User: The target is a phosphoribulokinase/uridine kinase domain-containing protein: MQTSQLLDHLCEAILGYQKDLPILVGIDGLDASGKTILADKLADRLEESSRQIIRASIDGFHNPRVIRYRKGRDSPNGYYQDSFNHQLIIDKLLRPLSSGDLKYRVATFDYRVDAEVNLPSKKADKDAILIMDGIFLFRPELLNYWDIKIFLDVSFDVTLHRAIKRAGDQETLDSEQDIIDLYNRRYIPGQRLYFKEATPQEKADILIDNNDYDDPLIIRTLY
The starting minibinder is: MTREEVRQQVIADMHALQNAFLAFLKEKRGPGAPPNVGAIPDDEFERILNQFKEAQTDKRMAAQQ

Modelled complex:
């Protein structure tokens, strides 16, 4: 289907969801699955509803590098368990929105400089919509916070190809072989641990095949 | 301890570990501008992290004397 048709469907599902507190939408998928682009486009489309749209990413909630790498750089378990601070995601974003406290933060850490982010909390409207994208969003610790769970299903081979192309387009110093090694030693095995523990495709309310970025397919949906 | 108190202690312990690591890095690199830890290449970061772990172990061993 066309991306605009996909966005129309997702907007209908979200705007039709009845809740007296903010609606929490999780968009999960592998790195390079297109989840960030989809989340941005969905949030932009939802702005037309006149409801407050809260845009967040799991990338705002990394643990410090000293924690992320403490089991070794190439540890799949370190990638899955130690990359993000799940408790801060809960305490600063998901629980405030789900409990009616409504004072939230969309980030606590900046992994690019490996430093804490200390911006003031914001206040959510009761009819706000959270659009959060990330890896590992349907892990057991986070699963029950989501009102609508969207999973972008893309094969490991496609995500690796997209990652190599992205690095070449950005003219980075990383070699293609270094990217392949990182994906095969850490990211893919770490994602396999996630899939085994959490079965995120089964948990998703809306499952999207995004292996062809120009022709997404809805495999399962809310009707 | 309550479950929430355990969670807050875990967060506090992570902050303490990060602060100890930043202090170690500052000592090792001298008083100049602090490095961008996020920009350190992975191989170099892993080497520095191993040195930090050894320094932390040495401090614990000395404290048992």
């Amino acid at each position: 289907m066309q991306t605009s048709q996909l966005l129309d469907h997702l907007c209908e599902a979200i705007l039709g969801y009845q809740k007296d507190l903010p609606i929490l939408v999780g968009i999960d998928g592998l790195d390079a699955s297109g989840k960030t682009i989809l989340a941005d486009k969905l949030a932009d489309r939802l702005e037309e509803s006149s409801r407050q749209i809260i845009r967040a990413s799991i990338d705002g909630f990394h643990n410090p590098r000293v924690i992320r790498y403490r089991k070794g750089r190439d540890s799949p378990n370190g990638y899955y368990q130690d990359s993000f601070n799940h408790q801060l995601i809960i305490d600063k974003l998901l629980r405030p929105l789900s409990s009616g406290d409504l004072k939230y933060r969309v980030a606590t850490f900046d992994y690019r400089v490996d430093a804490e982010v200390n911006l003031p909390s914001k206040k959510a409207d009761k009819d706000a919509i959270l659009i959060m994208d990330g890896i590992f969003l349907f892990r057991p610790e986070l699963l029950n916070y989501w009102d609508i769970k969207i999973f972008l299903d893309v094969s490991f081979d496609v995500t690796l190809h997209r990652a190599i192309k992205r690095a070449g387009d950005q003219e980075t110093l990383d070699s293609e072989q270094d990217i392949i090694d990182l994906y095969n030693r850490r990211y893919i095995p770490g994602q396999r641990l996630y899939f085994k523990e959490a079965t995120p495709q089964e948990k998703a309310d809306i499952l999207i095949d995004n292996n062809d970025y120009d022709d997404p397919l809805i495999i399962r949906t809310l009707y | 301890m309550t479950r929430e108190e355990v969670r807050q202690q875990v967060i506090a312990d992570m902050h303490a570990l990060q602060n100890a690591f930043l202090a170690f890095l500052k000592e090792k690199r001298g008083p100049g501008a602090p490095p961008n830890v996020g920009a350190i290449p992975d191989d170099e970061f892993e080497r520095i992290l191993n040195q930090f772990k050894e320094a932390q172990t040495d401090k614990r061993m000395a404290a048992q004397q």
Where does it sit?

Reply: Its two helices and their connecting loop cover the target's Pro64, Val66, Ile67 and Tyr69, flanked by Arg65, Arg70 and Arg73. The first helix extends toward target Leu88 and Arg95, and the loop meets target Val113 and Asp114. All structures and effects described here are a model's predictions, plausible but not verified by measurement.

User: Does Ile40→Val weaken the interaction with the target?

Reply: Yes, it is predicted to weaken it. This binder loop residue hydrogen-bonds through its backbone to target Arg65, and valine does too, so the contacts don't explain the loss. The starting sequence remains the working design.

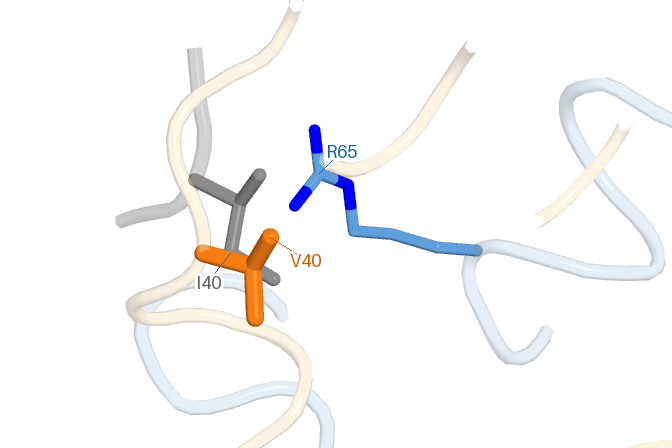
Ile40→Val beside target Arg65, with the old side chain gray, the new one orange and target residues blue. Throughout, dashed lines are the polar contacts of just the one model drawn; the discussion ignores those that don't recur across predictions.

User: Is Gly38→Gln together with Pro41→Trp favourable for binding?

Reply: No, the prediction is strongly unfavourable. Both original loop residues only graze target Arg65, with Gly38 also skimming Tyr111 through Asp114. The candidate has no reliable placement on the target. Added bulk may crowd the loop, but either mutation could be responsible.

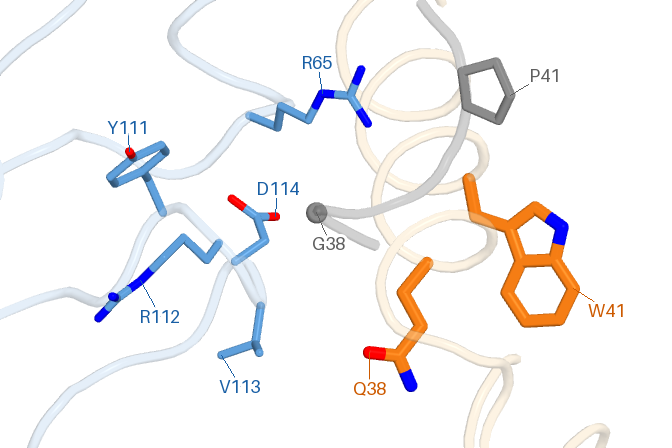
Gly38→Gln and Pro41→Trp laid onto the earlier pose, near target Arg65 and Tyr111 through Asp114.

User: Is Gln18→Tyr likely to hurt the interaction?

Reply: No, it is expected to help, and Tyr18 joins the working design. On the first helix, glutamine rests against target Pro64 and hydrogen-bonds to the backbone of Asp114. Tyrosine gives up that bond but lies against both Pro64 and Glu116. Its broad ring probably covers this surface better, even though binder Arg7 and Leu17 lose some packing.

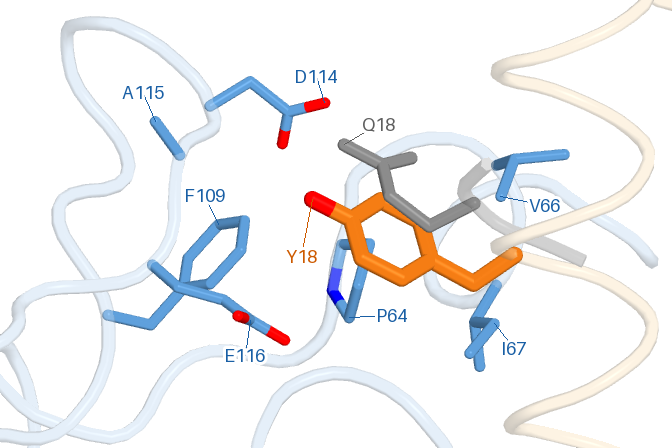
Gln18→Tyr among target Pro64, Phe109, Asp114 and Glu116.

User: Will the target be bound less tightly after Glu46→Asn?

Reply: Yes, less tightly in the model. Glu46, on the second helix, only brushes target Arg73, and asparagine makes no lasting contact. Removing a negative charge near that arginine may cost some attraction.

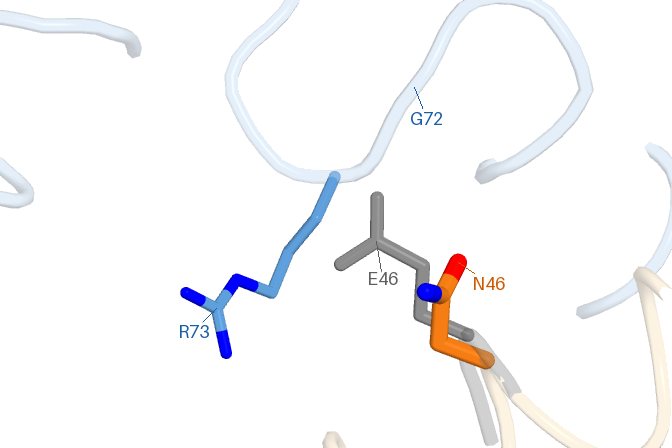
Glu46→Asn near target Gly72 and Arg73.

User: Does the candidate with Asn36→Lys and Ile40→Val bind more tightly than the working design?

Reply: No, it is predicted to bind far less tightly. In the binder's loop, Asn36 leans on target Val113 and the Ile40 backbone bonds to target Arg65; after the mutations, no dependable pose emerges. Val40 was already unfavourable alone, so lysine's share is unclear.

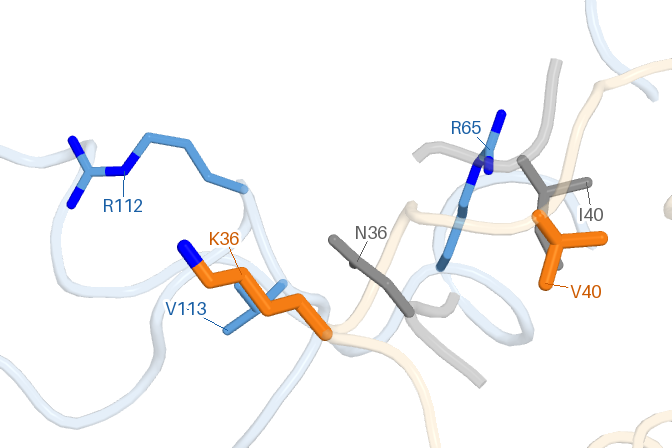
Asn36→Lys and Ile40→Val overlaid on the earlier pose, with target Arg65, Arg112 and Val113.

User: Does Phe45→Leu weaken the interaction?

Reply: Yes, the modelled interaction weakens greatly. Phe45, on the second helix, sits against target Arg65 and Tyr69, and with leucine the binder cannot be placed with confidence. A flat ring plausibly fits these arginine and tyrosine side chains better than a smaller, branched group.

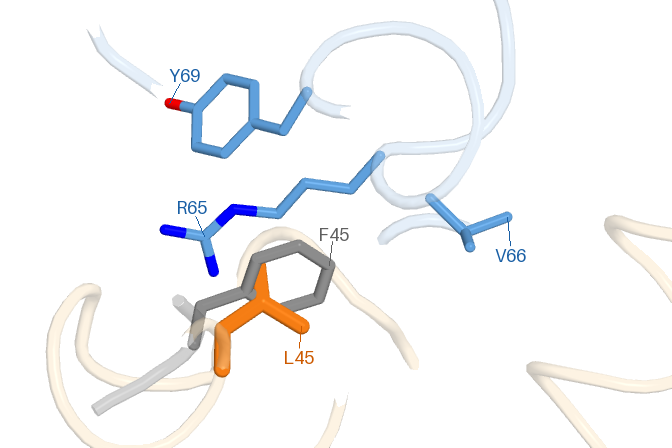
Phe45→Leu laid onto the earlier pose, beside target Arg65, Val66 and Tyr69.

User: Is Gly38→Met a favourable change?

Reply: No, it is computed to be very unfavourable. Glycine lightly touches target Arg65 and the Tyr111 to Asp114 stretch, whereas the methionine candidate finds no convincing position. The binder's loop probably lacks room for a long side chain here.

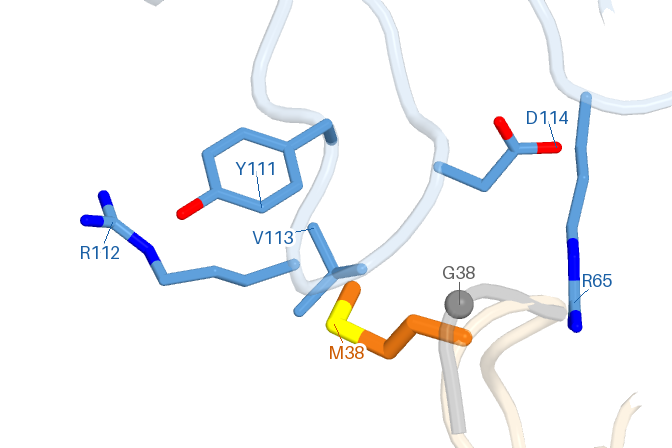
Gly38→Met overlaid on the earlier pose, facing target Arg65 and Tyr111 through Asp114.

User: Are Leu17→Tyr and Phe45→Asn together likely to hurt the interaction?

Reply: Yes, they are predicted to hurt it badly. Leu17, on the first helix, scarcely reaches target Ile67, while Phe45 covers target Arg65 and Tyr69. The new pose is too uncertain to read. Swapping the ring for a small polar group is a likely cause, though Tyr17 may contribute.

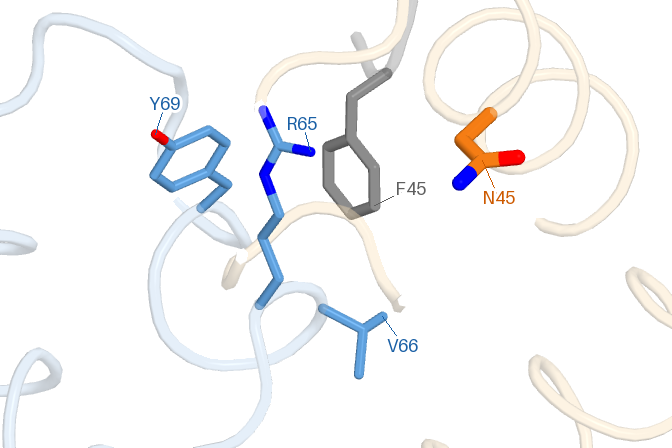
Phe45→Asn laid onto the earlier pose, with target Arg65, Val66 and Tyr69.

User: Will the target be bound less tightly after Phe45→Ile and Lys53→Tyr?

Reply: No, about equally tightly by prediction, so the working design stands. Ile45 keeps contact with target Arg65 but loses Tyr69. Further along the second helix, Lys53 hydrogen-bonds to the backbone of target Arg70; tyrosine bonds to the Val66 backbone instead and rests against both residues. A loss and a gain may be cancelling.

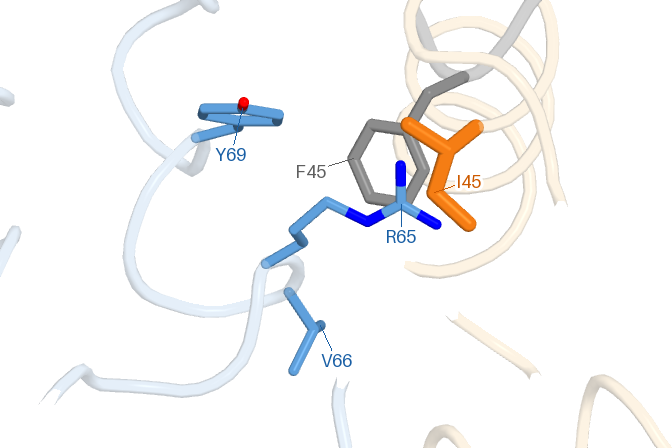
Phe45→Ile beside target Arg65, Val66 and Tyr69.

User: Does the candidate with Lys53→Tyr alone bind more tightly than the working design?

Reply: Yes, more tightly in the model, and Tyr53 is carried forward. It keeps the bond to the target's Arg70 backbone and adds packing against that residue. Binder Ile11 and Ala12 also gain contact with Arg70, while some other first-helix packing lapses. This suggests that Ile45 offset tyrosine's benefit in the previous candidate.

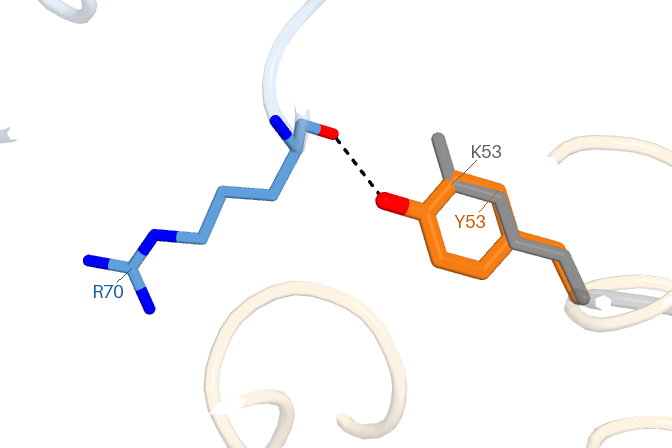
Lys53→Tyr next to target Arg70.

User: Does Met14→Phe weaken the interaction?

Reply: Yes, the predicted interaction is much weaker. Met14, on the first helix, lies against target Arg70 in the working design, and phenylalanine leaves the binder without a trustworthy pose. A rigid ring may not fit where flexible methionine does.

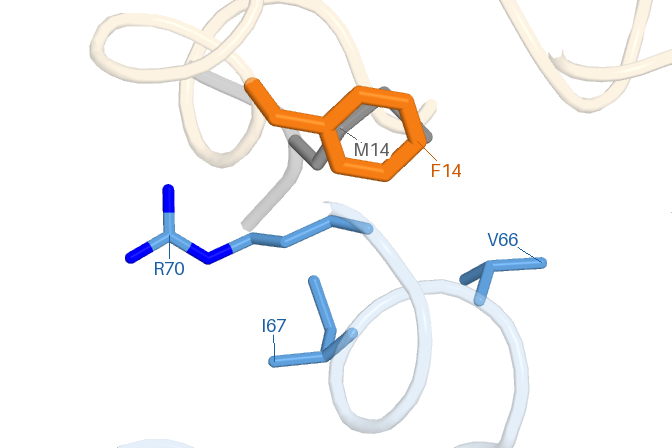
Met14→Phe near target Val66, Ile67 and Arg70.

User: Is Phe45→Gln favourable for binding?

Reply: No, it is predicted to be highly unfavourable. The binder's ring now touches target Arg65, Val66 and Tyr69, and with glutamine no clear binding arrangement appears. A polar amide presumably cannot replace that broad hydrophobic face.

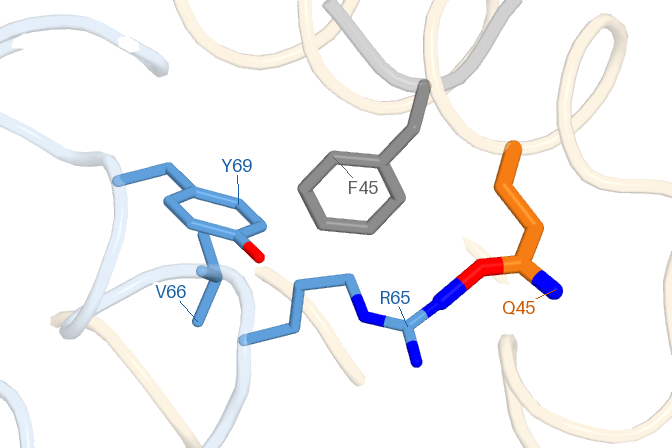
Phe45→Gln with target Arg65, Val66 and Tyr69.

User: Are His15→Trp and Gly38→Ala likely to hurt the interaction?

Reply: No, they are expected to help, and both enter the working design. On the first helix, His15 touches target Ile67, whereas tryptophan spans Leu88, Phe109 and Glu116, a largely hydrophobic patch suited to its big ring. Ala38 settles against target Val113, apparently small enough for the loop.

The pose also shifts: binder Glu4 forms a salt bridge with target Arg95 and binder Arg7 bonds to target Gln87, while binder Ile11 and Ala12 leave Arg70. Neither mutation can be credited alone.

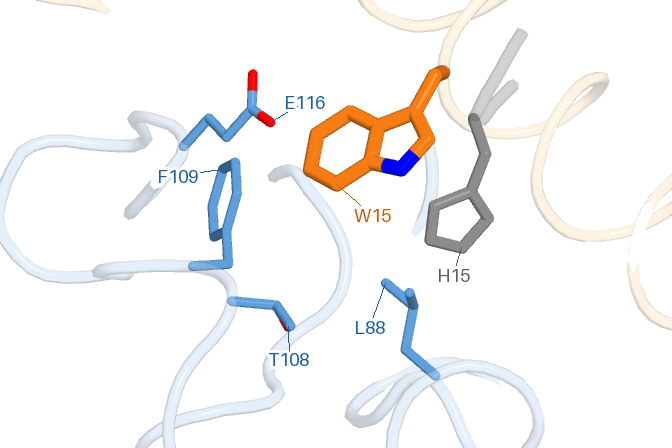
His15→Trp with the old binder laid onto the new pose, among target Leu88, Thr108, Phe109 and Glu116.

User: Will the target be bound less tightly after Glu4→Lys and Tyr53→Phe?

Reply: Yes, far less tightly, as modelled. Lysine, early in the first helix, loses glutamate's salt bridge to target Arg95 and finds no stable partner. Phe53 still meets target Arg70 but loses both the packing and the backbone hydrogen bond with Val66. The reversed charge and the missing hydroxyl could each matter.

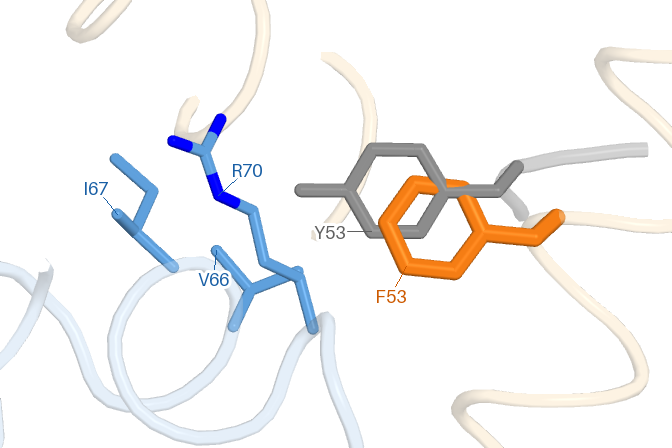
Tyr53→Phe beside target Val66, Ile67 and Arg70.

User: Does the Phe21→Leu candidate bind more tightly than the working design?

Reply: No, its predicted binding is far weaker. Either side chain reaches target Val66 from the first helix, so the local contact doesn't explain the drop. However, binder Glu4, Arg7 and Ile11 lose packing, hinting that the ring helps position the whole helix.

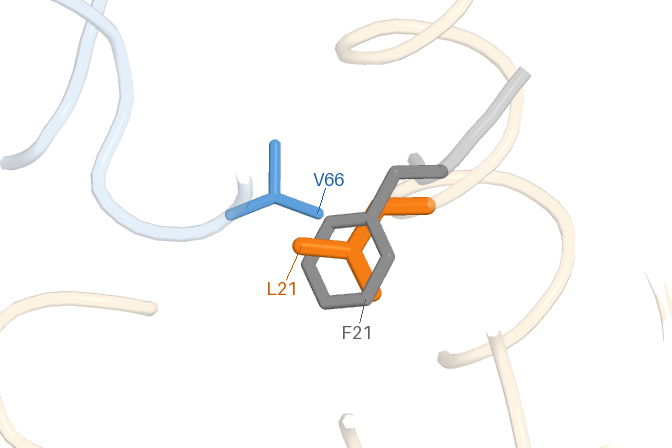
Phe21→Leu against target Val66.

User: Do Ile11→Phe and Tyr18→Met weaken the interaction?

Reply: Yes, the computed interaction weakens sharply. Phe11 keeps isoleucine's contacts with target Gln87, Leu88 and Asp91. Met18 still touches target Pro64 and Phe109 but lacks the hydrogen bond that Tyr18 now makes to the Asp114 backbone. Binder Glu4 also loses its salt bridge. The missing bond, extra bulk at position 11, or both may unsettle the first helix.

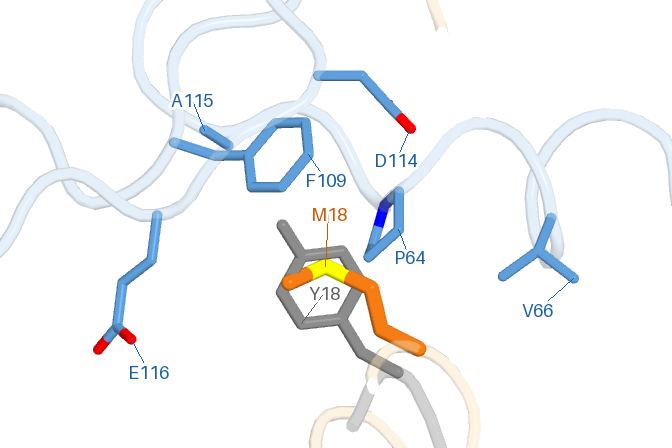
Tyr18→Met among target Pro64, Phe109, Asp114 and Glu116.

User: Is Gln8→Arg a favourable change?

Reply: It is predicted to be neutral, so Gln8 stays. On the first helix, its hydrogen bond to target Asp91 becomes a salt bridge, but the new positive charge also sits near target Arg95. Attraction and repulsion may balance.

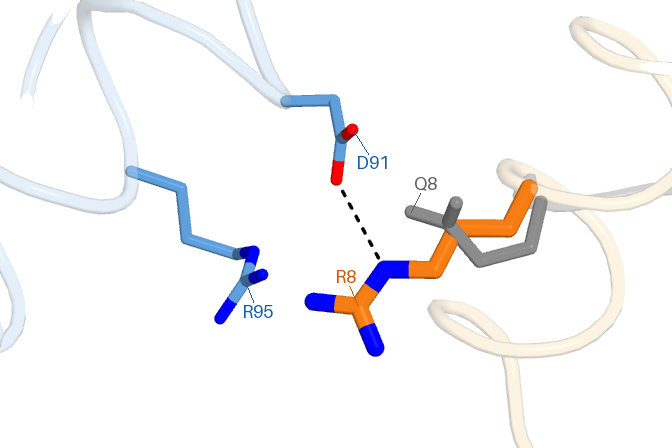
Gln8→Arg near target Asp91 and Arg95.

User: Is Asp42→Gln likely to hurt the interaction?

Reply: No, the modelled interaction stays about the same, and Asp42 is retained. On the second helix, its salt bridge with target Arg65 becomes a hydrogen bond, while contact with Arg73 persists. Binder Phe45 loses target Tyr69, but binder Glu46 gains a salt bridge with Arg73, which may compensate.

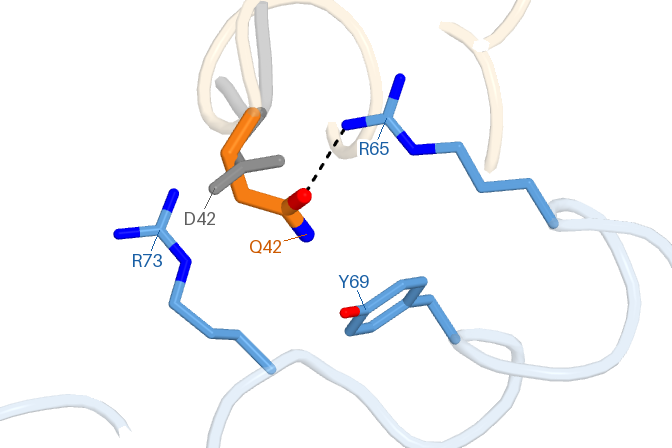
Asp42→Gln with target Arg65, Tyr69 and Arg73.

User: Which design is best overall?

Reply: The one carrying His15→Trp, Gln18→Tyr, Gly38→Ala and Lys53→Tyr. It is predicted to bind far better than the start, with a confidently modelled interface.

Its sequence is: MTREEVRQQVIADMWALYNAFLAFLKEKRGPGAPPNVAAIPDDEFERILNQFYEAQTDKRMAAQQ

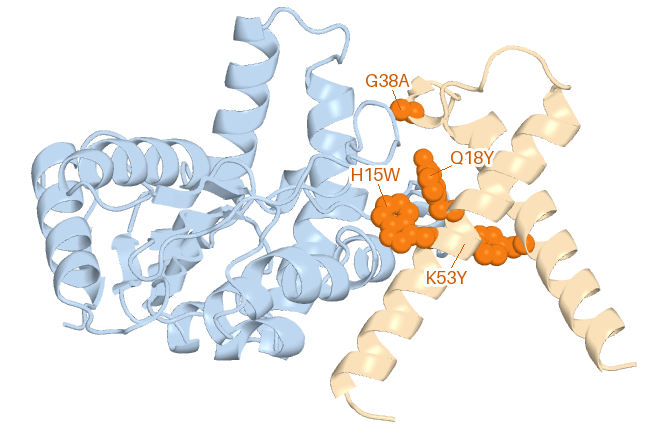
The final complex, with the target pale blue, the binder pale orange and side chains that differ from the start as orange spheres.

User: What does this target want from a binder?

Reply: The predictions favour aromatic side chains on both binder helices: Trp15 against target Leu88 and Phe109, Tyr18 against Pro64 and Phe109, Phe21 against Val66, Phe45 against Arg65 and Tyr69, and Tyr53 against Val66 and Arg70. Both binder tyrosines also hydrogen-bond to the target's backbone.

Around these, acidic binder residues face target arginines: Glu4 pairs with Arg95, Asp42 with Arg65 and Asp43 with Arg73, although glutamine serves about as well at position 42. The binder's loop holds Arg65 through backbone bonds and fares best with Ile40 retained and a small residue at 38.

The predictions argue against long side chains at binder position 38, phenylalanine at 14, asparagine at 46, and giving up the rings at 21 or 45.